Client: What is the target, and where does the binder sit?

Consultant: It is a bacterial N-acetyltransferase. The modelled site spans several strands, nearby helix and loop residues, and the end of the chain.

Client: The target sequence is: MSSDEITITNNPEKGRYETTVDGKLALLEYRDAGGQRYYTHTEVPPALEGRGIGSRLACAALDEAQAQQLSIVPLCPFVRSYIDRHPEYKPLVKF

The starting binder, a nanobody numbered sequentially along its chain, is: QVQLVESGGGLVRPGGSLRLSCAASGSDFIFDLMGWYRQAPGKQRELVARILDGGMASYADSVKGRFTISRDNAKNAVYLQMNSLKPEDTAVYYCNALIYLGEIINYWGQGTQVTVSS

Consultant: Every structure and effect on binding here is computed, not measured.

Client: The binder's Tyr100, in CDR3, hydrogen-bonds to target Arg31 and rests against it and Thr40. Does Y100I improve predicted binding, or is it a liability?

Consultant: It's a predicted liability. Ile100 touches target Thr40 and Leu75 but leaves Arg31, while binder Met56 gains contact with target Arg80. Isoleucine may fit poorly here, though the contacts don't settle why.

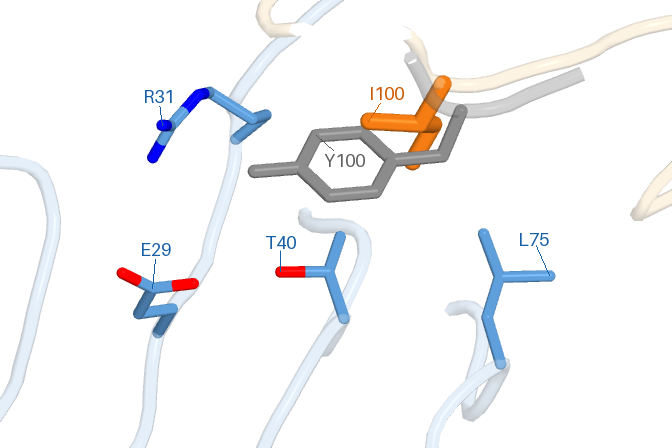
Y100I, with the old side chain gray, the new one orange, and target Glu29, Arg31, Thr40 and Leu75 blue. Each close-up shows one of several predicted models, with close polar atoms joined by dashes; the text goes by what most predictions agree on, which may be fewer bonds.

Client: Binder Asp32, in CDR1, touches target Leu75, and binder Ile104, in CDR3, touches target Ala33 and Tyr38. Might the D32W, I104Y variant be expected to bind more poorly?

Consultant: Yes, far poorer binding is expected. The binder cannot be placed reliably, so its contacts are unknown. The larger rings may crowd the interface, but neither replacement can be blamed alone.

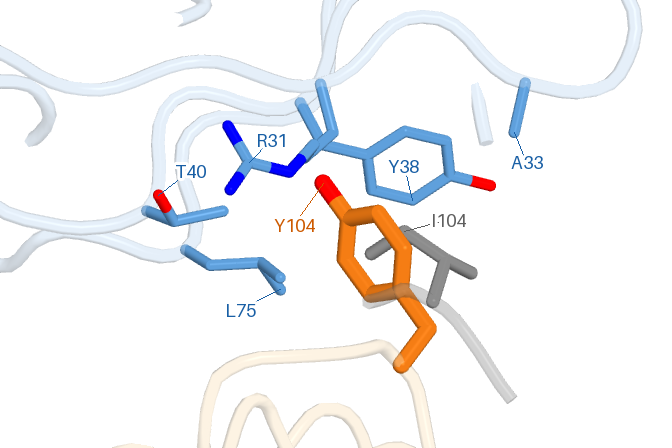
I104Y beside target Arg31, Ala33 and Tyr38.

Client: In CDR2, binder Leu52 lies against target Arg80 and Phe95, and binder Asp53 grazes that arginine. True or false: L52K with D53E would boost affinity.

Consultant: False; predicted affinity goes down. Lys52 keeps target Phe95 but brings a positive charge near Arg80, and Glu53 makes no lasting contact. Repulsion is a plausible cause, although the replacements are not separated.

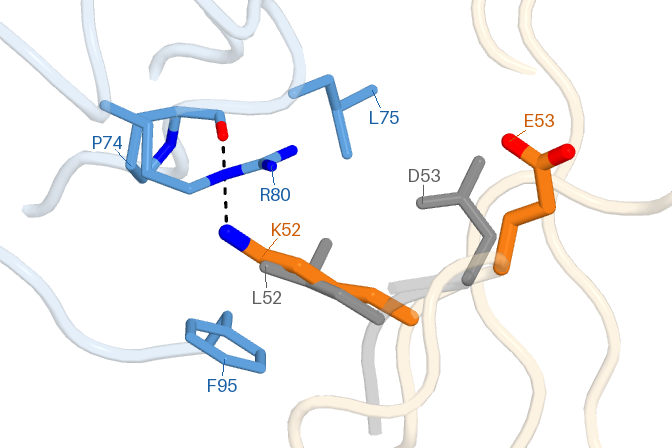
L52K and D53E near target Arg80 and Phe95.

Client: Binder Ser58, in CDR2, touches target Phe95 and hydrogen-bonds to its backbone. Is S58I, paired with L52W at the leucine touching target Arg80 and Phe95, an improvement over the running best?

Consultant: No, it's predicted to be on par. Trp52 reaches target Val73, Pro74, Arg80 and Val93 and hydrogen-bonds to the Pro74 backbone. Ile58 touches target Phe95 without the hydrogen bond. Binder Leu47 gains that phenylalanine, but binder Leu33, Arg50 and Met56 lose it, so gains and losses may cancel.

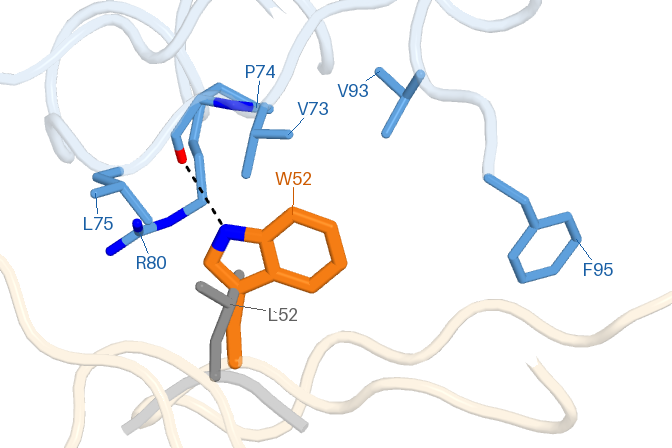
L52W among target Val73, Pro74, Arg80 and Val93.

Client: Binder Arg50, in CDR2, hydrogen-bonds to target Gln36 and touches Phe95. Does R50S improve binding, or is it a liability?

Consultant: Neither; it's predicted to be neutral. Ser50 touches target Phe95 and hydrogen-bonds to its backbone, while binder Leu33 loses target Leu75. The arginine's bond to target Gln36 seems replaceable.

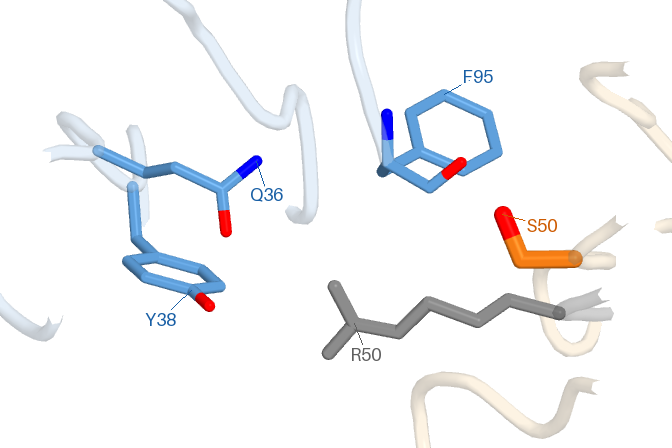
R50S with target Gln36, Tyr38 and Phe95.

Client: Back to binder Tyr100, against target Arg31 and Thr40. Might the Y100V variant be expected to bind more poorly?

Consultant: No; predicted binding is similar. Val100 keeps target Thr40, and binder Ile104 picks up target Arg31, perhaps compensating. Valine also lacks tyrosine's hydrogen bond, so that loss alone cannot explain the isoleucine result.

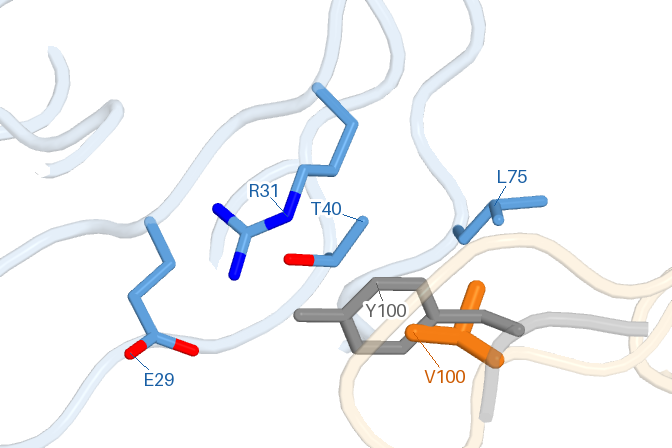
Y100V near target Arg31 and Thr40.

Client: Binder Ala57, in CDR2, only brushes target Phe95. True or false: A57T would boost affinity.

Consultant: False; computed affinity stays level. Thr57 makes the same glancing contact, so the position is probably too peripheral for this change to matter.

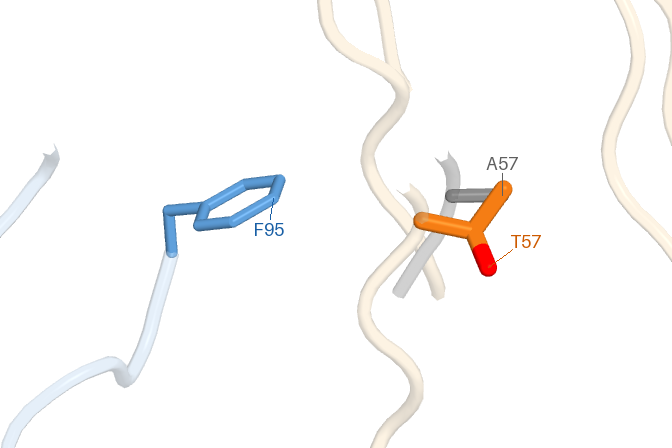
A57T beside target Phe95.

Client: Binder Ser58 holds target Phe95 through packing and a backbone hydrogen bond. Is the S58F variant an improvement over the running best?

Consultant: No, it's modelled as on par. Phe58 lies against target Val93 and Phe95, and the added nonpolar contact may just offset the lost bond.

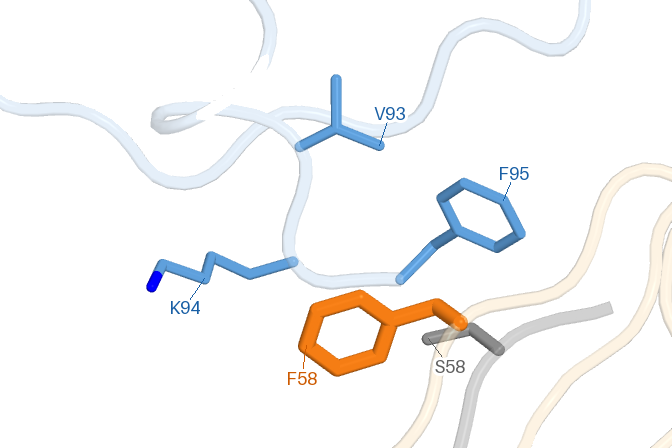
S58F with target Val93, Lys94 and Phe95.

Client: Binder Leu33, in CDR1, touches target Leu75 and Phe95. Does L33V improve binding, or is it a liability?

Consultant: Neither; the prediction is neutral. The shorter Val33 only skims target Val73 and Leu75, which suggests that leucine's extra reach contributes little.

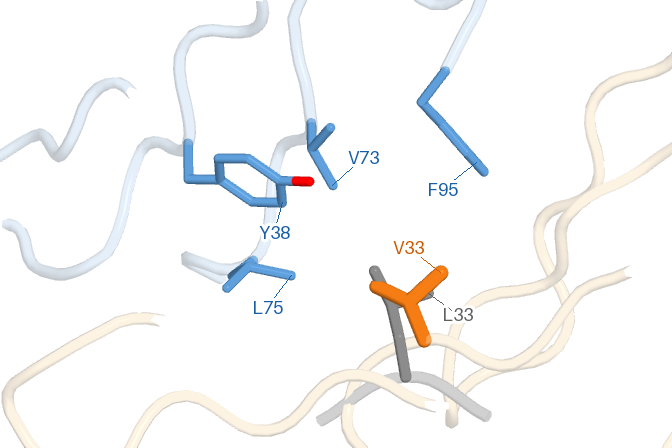
L33V near target Val73, Leu75 and Phe95.

Client: Binder Ile104 rests on target Ala33 and Tyr38. Might the I104L variant be expected to bind more poorly?

Consultant: No; it's expected to bind better, and it replaces the starting design as the running best. Leu104 touches target Arg31 and Tyr38. Binder Tyr100 gains a hydrogen bond to target Glu29, while binder Arg50 loses its bond to target Gln36. Leucine is the same size but branches farther from the backbone, which may suit these strands.

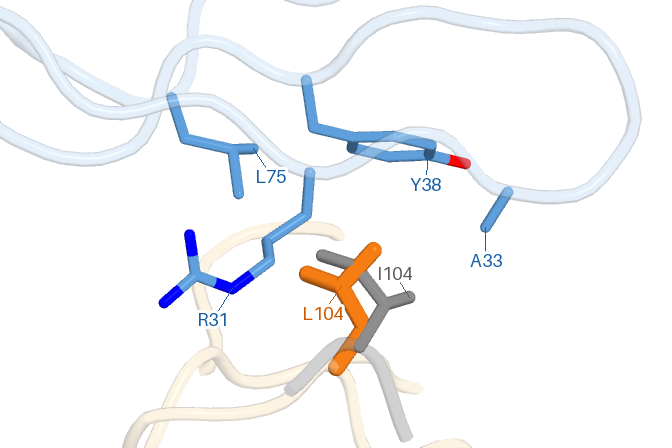
I104L against target Arg31, Ala33 and Tyr38.

Client: Binder Leu33 touches target Leu75 and Phe95, and binder Leu104 now touches target Arg31 and Tyr38. True or false: L33P with L104G would boost affinity.

Consultant: False; predicted affinity falls steeply, and no dependable binding arrangement emerges. Proline may distort CDR1, and glycine removes a packing side chain, but their shares are unknown.

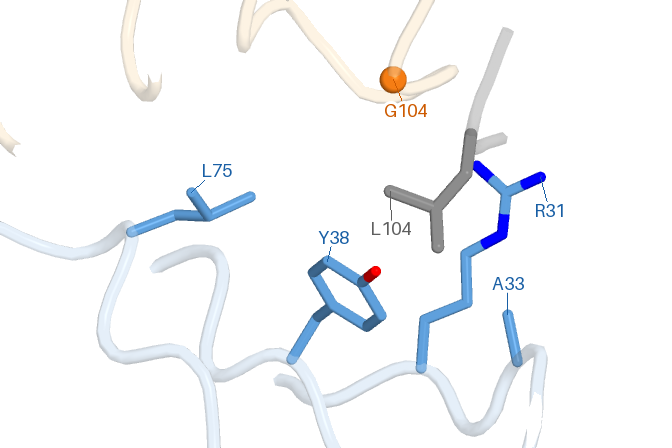
L104G with target Arg31, Ala33 and Tyr38.

Client: In CDR2, binder Met56 and Ser58 both touch target Phe95, the serine also bonding to its backbone. Is the M56G, S58V variant an improvement over the running best?

Consultant: No, it's a predicted step backward. Gly56 has no stable contact, and Val58 touches target Phe95 without the hydrogen bond. Earlier variants tolerate losing that bond, so the missing methionine is the likelier cause, though it isn't isolated.

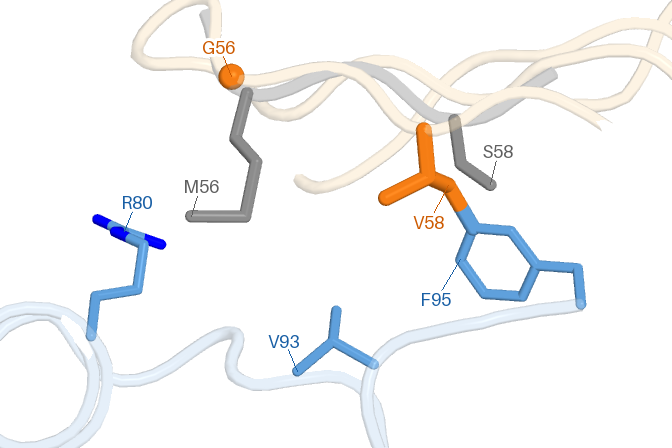
M56G and S58V near target Arg80, Val93 and Phe95.

Client: With binder Leu104 against target Arg31 and Tyr38, does L104F improve binding, or is it a liability?

Consultant: It's a liability in the prediction. Phe104 touches target Arg31, Ala33 and Tyr38, but binder Leu98 loses target Tyr38 and binder Tyr100 loses its bond to target Glu29. The ring seems to make room at its neighbours' expense.

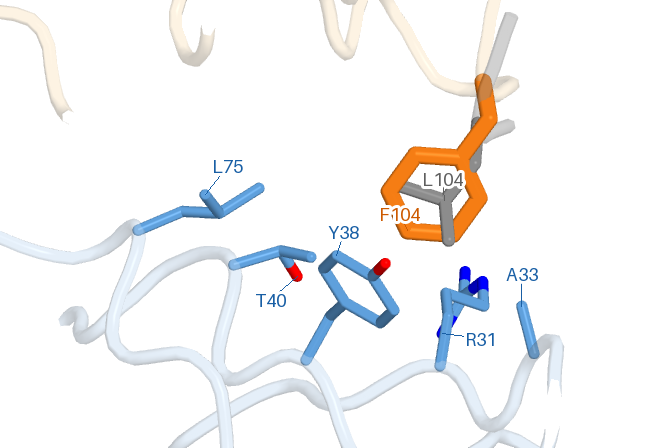
L104F among target Arg31, Ala33 and Tyr38.

Client: Neither binder Gly54, in CDR2, nor Leu101, in CDR3, touches the target consistently. Might the G54D, L101R variant be expected to bind more poorly?

Consultant: No; better binding is expected, and both replacements join the running best. Asp54 lies against target Arg80 and forms a salt bridge, while Arg101 has no settled contact. Binder Arg50 regains its bond to target Gln36. Charge pairing is a plausible reason, but neither replacement appears alone.

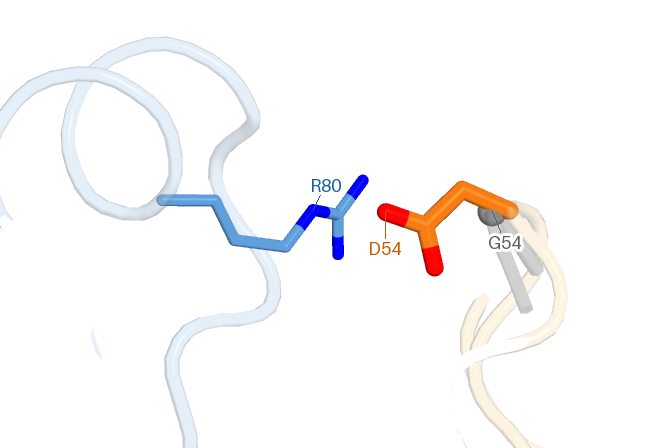
G54D beside target Arg80.

Client: Binder Ser58 still bonds to the target's Phe95 backbone, and binder Tyr100 bonds to target Glu29 and Arg31 while touching Thr40. True or false: S58F with Y100E would boost affinity.

Consultant: False; modelled affinity goes down. Phe58 touches target Val93, Lys94 and Phe95. Glu100 keeps target Thr40 and forms a salt bridge with Arg31, but loses Glu29. S58F alone is neutral in the starting design, so suspicion falls on the glutamate, whose charge may sit badly near target Glu29.

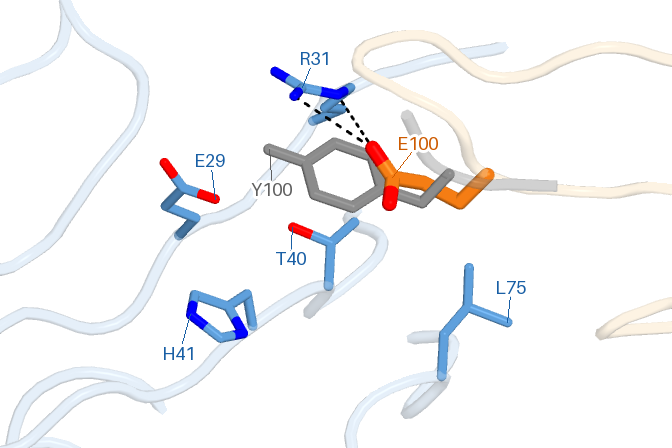
Y100E with target Glu29, Arg31 and Thr40.

Client: Binder Arg50 now hydrogen-bonds to target Gln36 and Tyr38 and touches Phe95. Is the R50Y variant an improvement over the running best?

Consultant: Yes, a predicted improvement, and it is kept. Tyr50 gives up those bonds and lies against target Val73 and Phe95. Binder Leu47 gains target Phe95, and binder Leu52 and Met56 gain target Pro74. Binder Leu33 and Leu52 lose target Phe95, the latter also losing Leu75. Since serine here is neutral in the starting design, the benefit probably comes from a ring meeting a nonpolar patch more than from removing arginine.

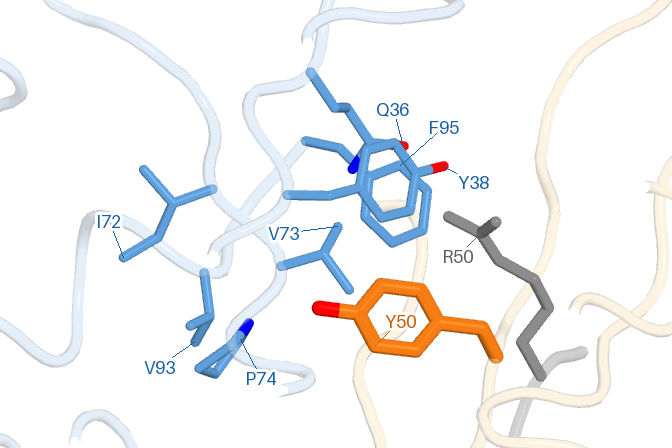
R50Y among target Gln36, Tyr38, Val73 and Phe95.

Client: Which design is best overall?

Consultant: The one carrying R50Y, G54D, L101R and I104L. It is predicted to bind far better than the start, with a confidently modelled interface. Its sequence is: QVQLVESGGGLVRPGGSLRLSCAASGSDFIFDLMGWYRQAPGKQRELVAYILDDGMASYADSVKGRFTISRDNAKNAVYLQMNSLKPEDTAVYYCNALIYRGELINYWGQGTQVTVSS

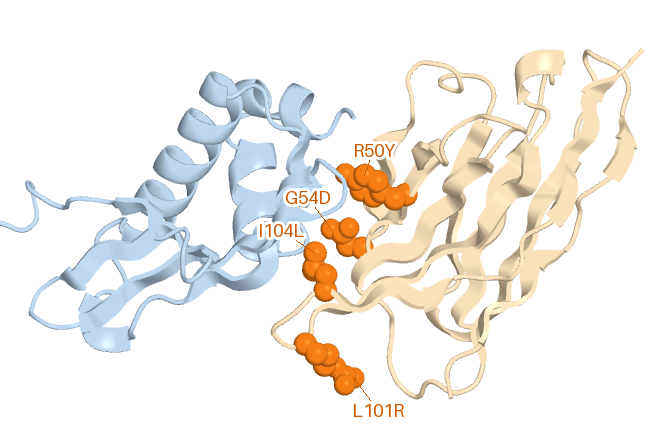
The final complex, target pale blue and binder pale orange, with the side chains changed by R50Y, G54D, L101R and I104L as orange spheres.

Client: So what does this target want from a binder?

Consultant: The predictions favor nonpolar cover for target Val73, Pro74, Val93 and Phe95, supplied by an aromatic Tyr50 on the binder with Leu47, Leu52 and Met56. Near target Arg80 they favor negative charge: binder Asp53 and Asp54 both form salt bridges there in the final model, although Asp54 arrives together with Arg101.

Over target Glu29, Arg31, Tyr38 and Thr40, they favor a medium-sized leucine at binder position 104, alongside Leu98 and a hydrogen-bonding Tyr100. Valine at 100 is tolerated in the starting design, as are L33V, A57T and S58F.

They disfavor isoleucine at binder position 100 and phenylalanine at 104. From paired replacements, and so less certainly, they also argue against lysine at 52, glycine at 56 and glutamate at 100. The largest predicted losses come from bulky rings at 32 and 104 together, and from proline at 33 with glycine at 104.